Student: A lone phenylalanine stands out in this site, on a strand of the target, a DUF4333 domain-containing protein from Pseudonocardia. The binder is a nanobody, numbered sequentially rather than by an antibody scheme.

The target sequence is: MTTSHPRLRAALLLAGAAGLTLLTACGTSAPADAVEQQIVSQLGAATADCPDDLDGTVGAVLTCSATDATGSFDVTVTVTSLTGSDIAFDMERVS

The starting nanobody is: QVQLVESGGGLVQAGGSLRLSCAASGFTFDVWRMEWYRQAPGKEREGVALADSNGHGTRYADSVKGRFTISRDNAKNTVYLQMNSLKPEDTAVYYCNVWVVPSPGRLTAYWGQGTQVTVSA

Here is the predicted structure of the unmutated complex.
Amino acid sequence: MTTSHPRLRAALLLAGAAGLTLLTACGTSAPADAVEQQIVSQLGAATADCPDDLDGTVGAVLTCSATDATGSFDVTVTVTSLTGSDIAFDMERVS
Amino acid sequence: QVQLVESGGGLVQAGGSLRLSCAASGFTFDVWRMEWYRQAPGKEREGVALADSNGHGTRYADSVKGRFTISRDNAKNTVYLQMNSLKPEDTAVYYCNVWVVPSPGRLTAYWGQGTQVTVSA
């Protein structure tokens, strides 16, 4: 059941309204490309594509697509802690 | 040590132009997205423009689209903001920003000290 995944539609609303909705110094989101590089380096992916930036909020979830020699797979990225400008997160390949 | 140093700010008349530079060091510049933010007195800091690591993916705040252009020179570890058709409401301190990966499972933001832009009527 995919009813719990309206994130892409919500992101479209925000992106369509502002274009650059990544807000103030206190409302930070980490760039998608930084998360993508972590997926490549830590999960051994050849490529990674995250559709949105990673919200700097504990519990925020981002689902990215990735590839390796065996094909394509999804990666779930979850923010686990936030200390100042430092975001900690987990990455898990969806099985 | 990650360092970001902005320059190129100043006083300019409305309708004029300025080009800001952000010199970066202490990290692998060409793999990270670079962003410009600004903060006017009494307001929250807001995003202005961003450039993906290869320089082809750019995005702009609606208030500056068509007037500002972000670019980057990976050979010089420098990101630029060309500001044309400046308006008094563009008056702010402009900051560059980068997120980098200091260790597995971590992301850290770095900010420059900022450069003042003042647009007189």

How do they meet?

Tutor: Every structure and binding effect here is a computed prediction, not an experimental finding. The binder's CDR3 loop runs along that strand, with G105, L107 and A109 forming backbone hydrogen bonds to target F89, I87 and S85, respectively. Binder W99 lies against target S29, A30, P31 and I87. Salt bridges join binder R106 to target D86 and binder R33 to target D53. Each mutant is built on the best design so far, the template.

Student: Would V31→I, in CDR1, make a stronger or weaker binder?

Tutor: Neither; predicted binding is comparable, so the template stays. Both residues bond to target Q37 through their backbone, which may be why an extra methyl group matters little, even though the pose shifts.

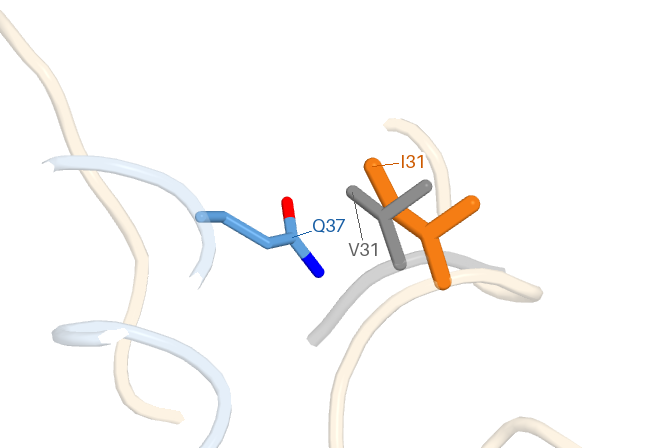
V31→I beside target Q37, with the old side chain in gray, the new one in orange and target residues in blue. Here and below, any dashes link polar atoms that lie close in one sampled model; some don't hold up in repeat predictions, and the text doesn't count them.

Student: Does L107→R/T108→V, in CDR3, make the binder stick better?

Tutor: No, predicted binding is far worse, and no reliable pose emerges. In the template, L107 rests against target A34 and F89, while T108 only grazes target S85 and D86. A charge in the leucine's nonpolar surroundings is plausibly costly, but the two mutations cannot be judged separately.

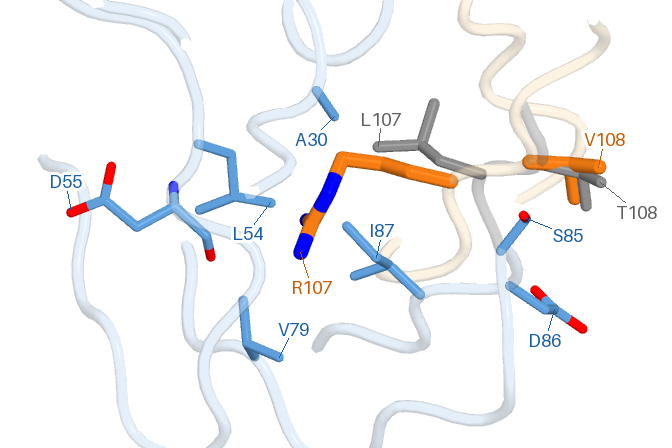
L107→R/T108→V laid onto the template's pose, near target A30, S85, D86 and I87.

Student: Gain, loss or no change from V48→I/A109→D?

Tutor: A predicted loss, with the binder's placement uncertain. Framework V48 has no lasting contact with the target, whereas binder A109 pairs with the backbone of target S85. An aspartate there might be repelled by nearby target D86, though the framework mutation could also contribute.

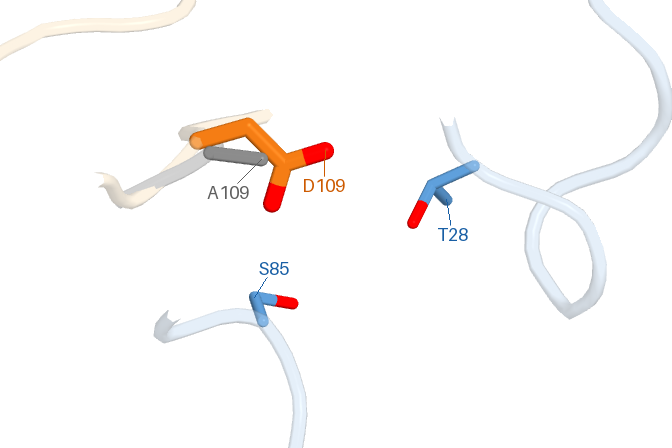
A109→D laid onto the template's pose, with target T28 and S85.

Student: Rate A109→Y: helps, hurts, or neutral?

Tutor: It helps in the prediction, and this mutant becomes the template. Tyrosine keeps alanine's backbone pairing with target S85 and adds packing against target C26, T28 and S85. As the pose shifts, binder T108 gains hydrogen bonds to target S85, while binder L107 leaves target A34. The ring probably helps by spanning two target loops.

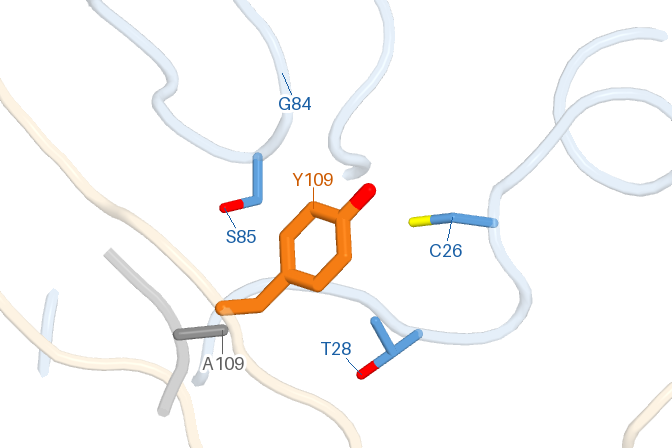
A109→Y among target C26, T28, G84 and S85.

Student: Estimate whether T108→Y improves, impairs, or maintains binding.

Tutor: It likely impairs binding severely. Threonine's hydroxyl can hydrogen-bond to target S85 from close to the binder's backbone, which a rigid tyrosine ring may be unable to reproduce. The mutant has no dependable pose to confirm that.

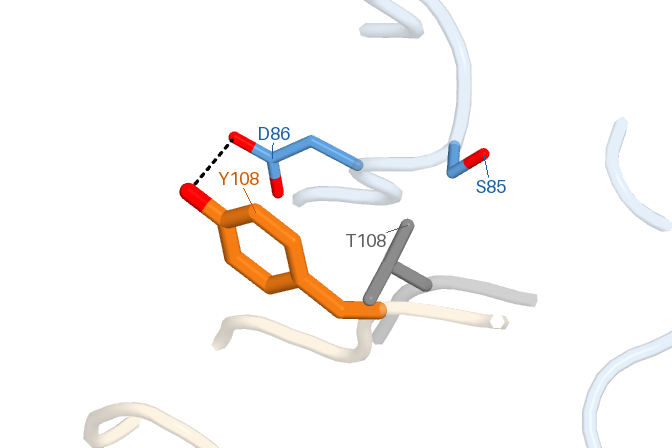
T108→Y beside target S85 and D86.

Student: What is the expected affinity change for R106→K?

Tutor: A decrease. Lysine keeps the backbone hydrogen bond to target Q38 but loses arginine's salt bridge to target D86 and its packing against target A88. Positive charge alone is apparently insufficient here, and a new bond from binder T108 to target D86 does not make up the difference.

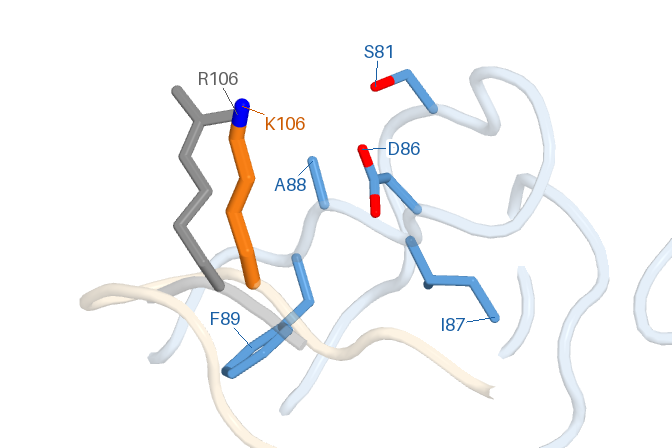
R106→K with target D86, I87, A88 and F89.

Student: Would you call N97→D/P104→Y, both in CDR3, a stronger or weaker binder?

Tutor: Much weaker, by prediction. The template's N97 hydrogen-bonds to target T28, and its P104 leans on target Q42. One mutation turns a neutral amide into a charge, and the other removes a proline that may shape the loop. With no trustworthy pose, either could be responsible.

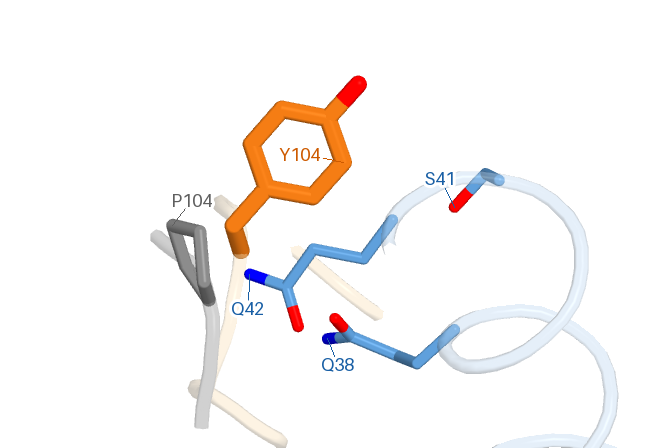
P104→Y near target Q38, S41 and Q42.

Student: Does T108→V/Y109→H give a better grip on the target?

Tutor: No, modelled binding is far worse, and the pose is unresolved. Valine resembles threonine in shape but lacks the hydroxyl that bonds to target S85. Histidine offers a smaller, more polar ring where tyrosine meets target C26 and T28. Both changes may matter.

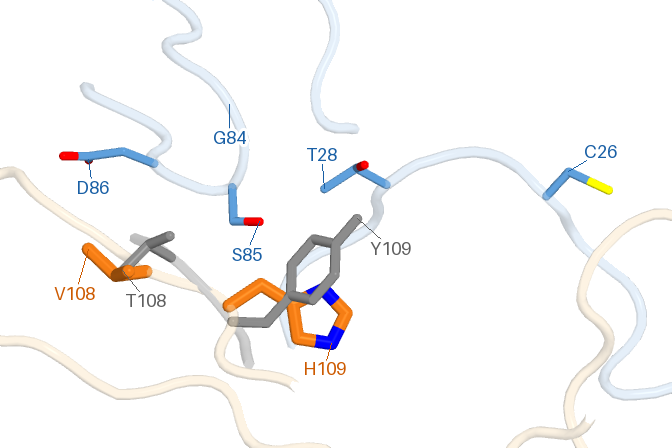
T108→V/Y109→H with target C26, T28, S85 and D86.

Student: Gain, loss or no change from Y109→I?

Tutor: Essentially no change is predicted, so the template keeps Y109. In a shifted pose, isoleucine retains the backbone pairing with target S85 and still contacts target T28 and S85, trading target C26 for A25. This suggests that a side chain can span these loops without being aromatic.

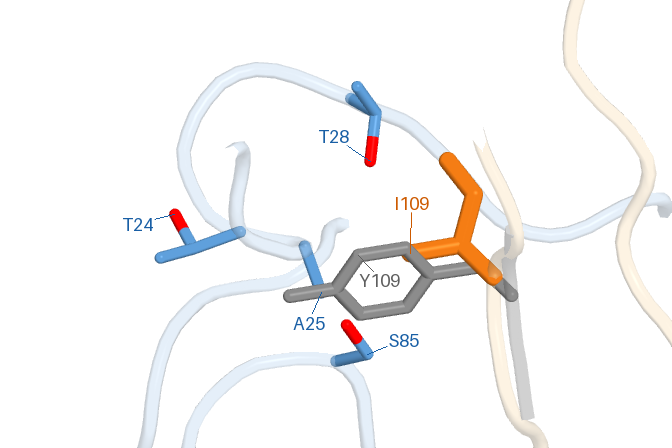
Y109→I near target A25, T28 and S85, with the template laid onto the new pose.

Student: How would you rate N97→S: helpful, harmful or neutral?

Tutor: Very harmful to predicted binding. Asparagine touches and hydrogen-bonds to target T28, while the shorter serine makes no consistent contact. The pose moves, and binder R33 loses its salt bridge to target D53, so the asparagine may help position the whole nanobody.

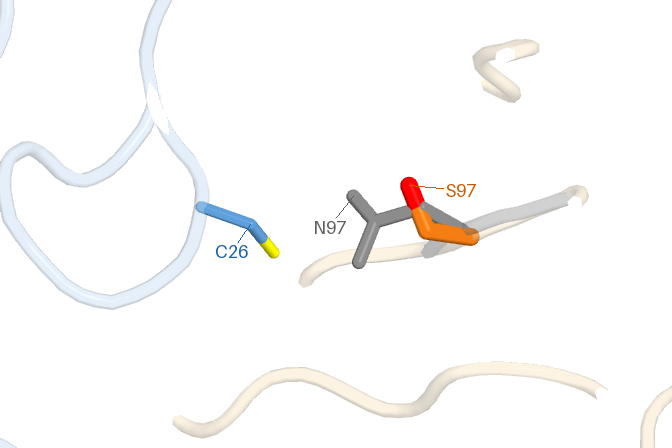
N97→S and target C26, with the template laid onto the new pose.

Student: Would you estimate that Y109→P improves, impairs, or maintains binding?

Tutor: It likely impairs it. Proline still touches target S85, but the backbone pairing and the packing against target C26 and T28 disappear, as do binder T108's bonds to target S85. Proline has no backbone NH to donate, which probably makes it a poor fit for this pairing.

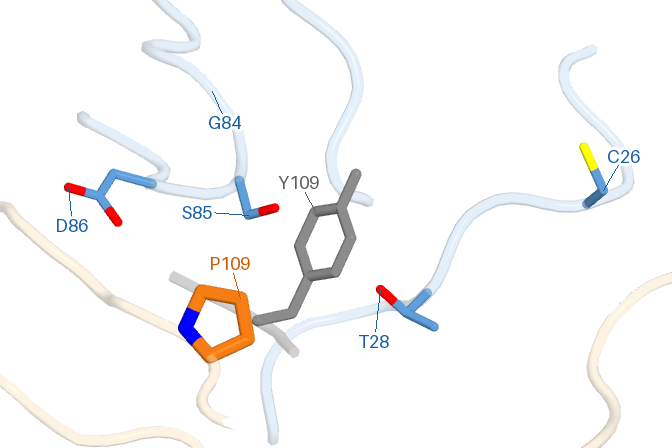
Y109→P among target C26, T28, S85 and D86.

Student: What affinity change is expected for T108→R?

Tutor: An increase, and R108 joins the template. Threonine's hydrogen bonds to target S85 give way to packing along target S85 and D86, plus a salt bridge to that aspartate. Given tyrosine's result here, a large side chain seems acceptable when it is flexible and complements the target's charge.

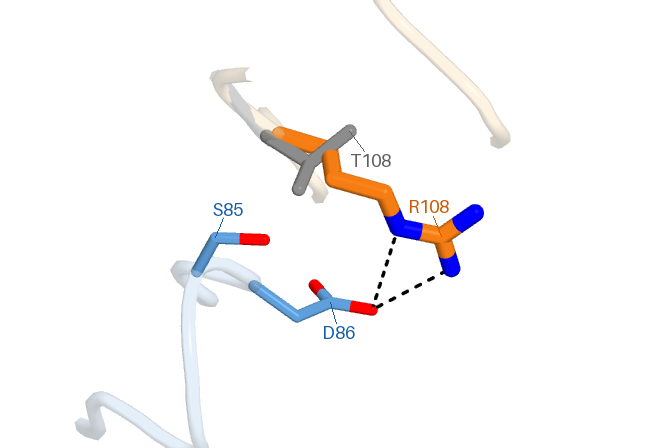
T108→R beside target S85 and D86.

Student: With Y109→L, is the binder stronger or weaker?

Tutor: Weaker, as modelled. Leucine preserves the backbone bonds to target S85 but loses tyrosine's packing against target A25, T28 and S85. The pose shifts, and binder Y37, N97 and W99 all lose hydrogen bonds to target T28. Being hydrophobic is apparently not enough without contact with that loop.

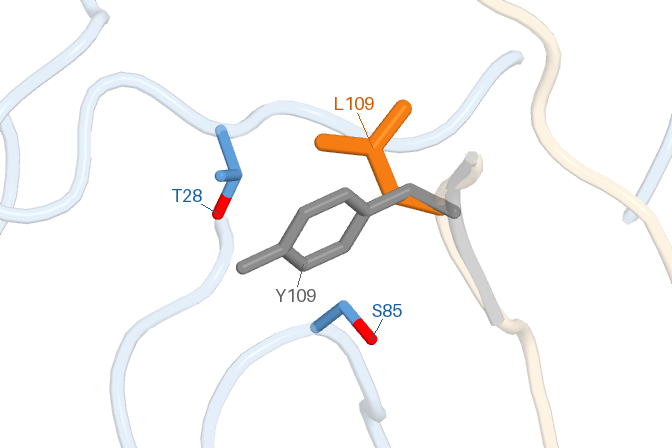
Y109→L near target T28 and S85, with the template laid onto the new pose.

Student: Does S53→P/R106→H make the binder stick better?

Tutor: Yes, predicted binding improves, and both mutations carry forward. In CDR2, S53 has no stable target contact, while proline just brushes target D33 and might stiffen its own loop. Histidine replaces arginine's salt bridge to target D86 with a hydrogen bond and packing, and stays against target A88. It thus holds the partners that lysine loses, but neither mutation can take the credit alone.

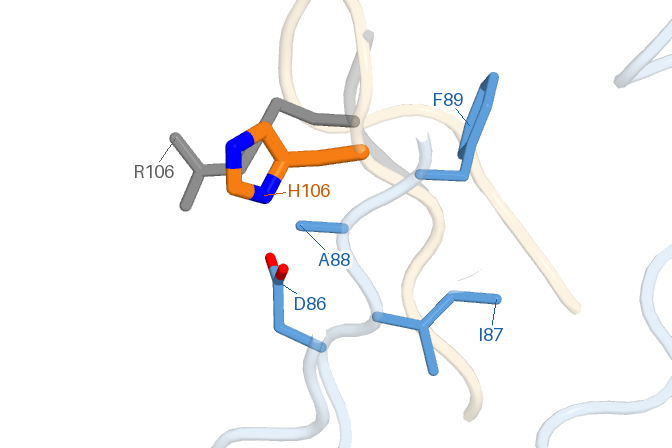
R106→H with target D86, I87, A88 and F89.

Student: Is N97→D/L107→T a gain, a loss or no change?

Tutor: A large predicted loss, without a settled pose. The template's N97 bonds to target T28, and its L107 nestles among target A30, I87 and F89. Aspartate lacks asparagine's side-chain hydrogen-bond donor, and threonine offers less nonpolar surface than leucine, so both contacts may suffer.

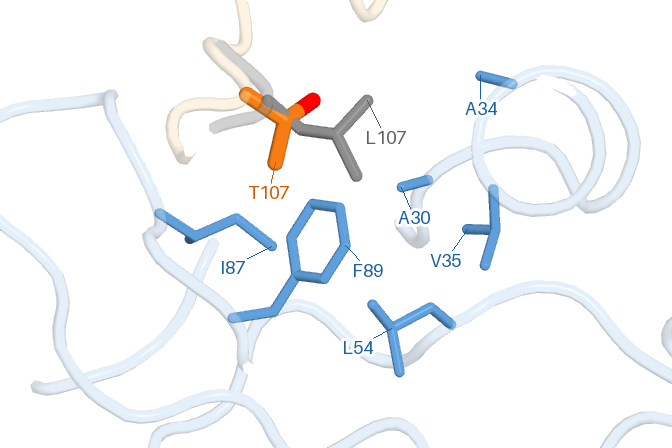
L107→T laid onto the template's pose, among target A30, A34, I87 and F89.

Student: Rate L107→P: does it help, hurt or do neither?

Tutor: It is predicted to hurt badly, and the binder can no longer be placed reliably. Leucine both pairs with the backbone of target I87 and fills the nonpolar patch around target F89. Proline, with its compact ring and missing NH, would probably compromise both roles.

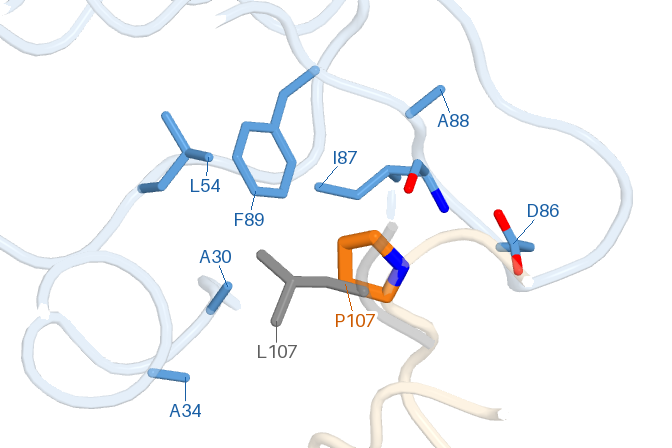
L107→P laid onto the template's pose, near target A30, I87, A88 and F89.

Student: What is your estimate for P102→L, in CDR3: is binding improved, impaired or maintained?

Tutor: Likely impaired. Either residue only skims target D86, so direct contacts do not explain it. The pose shifts and binder Y37 and N97 lose their bonds to target T28, which suggests that proline supports the loop's shape.

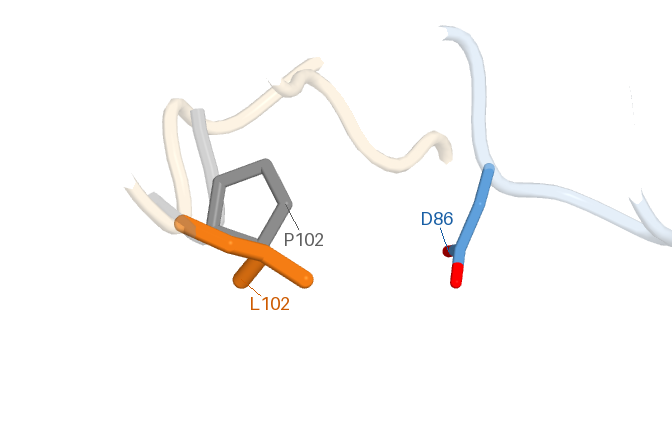
P102→L beside target D86.

Student: What change in affinity would you expect from Y109→V?

Tutor: A predicted decrease. Valine keeps the backbone pairing with target S85 and the packing against target A25 and S85, but not tyrosine's contact with target T28. As with leucine, the pose moves and binder Y37, N97 and W99 lose their hydrogen bonds to that threonine. Reaching it seems to set tyrosine and isoleucine apart, although isoleucine's result comes from an earlier template.

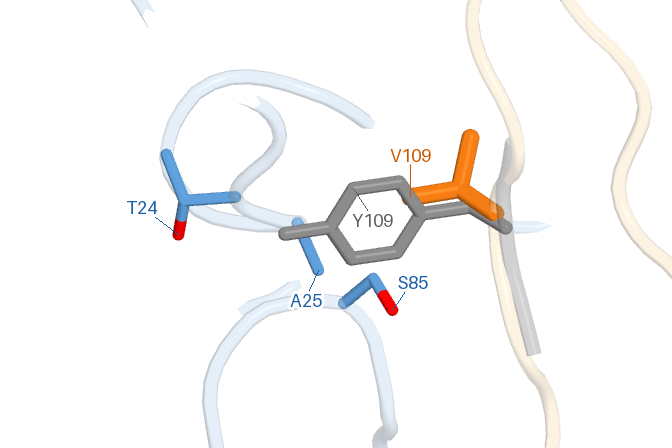
Y109→V near target T24, A25 and S85, with the template laid onto the new pose.

Student: If V101→S is made in CDR3, is the result a stronger or weaker binder?

Tutor: Stronger, by prediction, and it becomes the template. Valine simply rests against Q38 on the target's helix, whereas serine hydrogen-bonds to it, probably a better match for a polar amide. Binder H106 loses its backbone bond to target Q38, but binder V31 and W32 regain contact with target Q37.

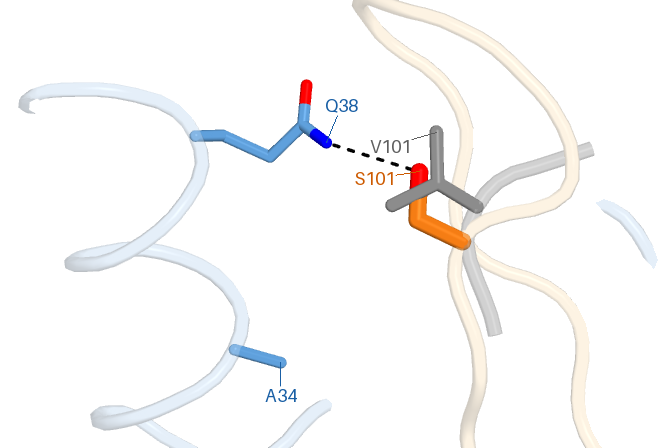
V101→S with target A34 and Q38.

Student: Which design comes out best overall?

Tutor: The one carrying S53→P/V101→S/R106→H/T108→R/A109→Y. It is predicted to bind far better than the starting nanobody, and its interface is modelled with confidence.

Its sequence is: QVQLVESGGGLVQAGGSLRLSCAASGFTFDVWRMEWYRQAPGKEREGVALADPNGHGTRYADSVKGRFTISRDNAKNTVYLQMNSLKPEDTAVYYCNVWVSPSPGHLRYYWGQGTQVTVSA

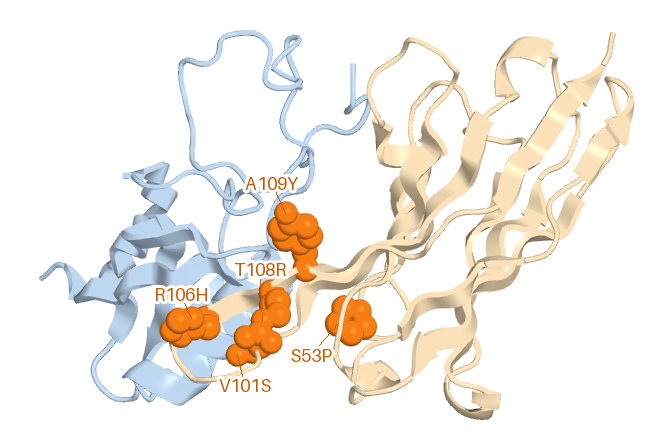
The whole final complex, with the target in pale blue, the binder in pale orange and the side chains that differ from the start as orange spheres.

Student: So what does this target want from a binder?

Tutor: The predictions favor a CDR3 whose backbone pairs with target S85, I87 and F89. Along that stretch of the binder, they favor leucine at 107 for the nonpolar patch, arginine at 108 for target D86, and a residue at 106 that engages both target D86 and A88, as histidine and arginine do. Binder position 109 does best with a side chain that reaches target T28, such as tyrosine.

Around that same threonine, the favored design keeps hydrogen bonds from binder Y37, N97 and W99, with the tryptophan also covering the adjoining loop. Facing target Q38, a small hydrogen-bonding serine is preferred over valine at binder position 101.

On the binder, the predictions argue against proline at 107 or 109, leucine or valine at 109, tyrosine at 108, lysine at 106, serine at 97 and leucine in place of P102. Polar replacements for L107, valine at 108 and aspartate at 97 or 109 also look unfavorable, though that evidence comes only from double mutants.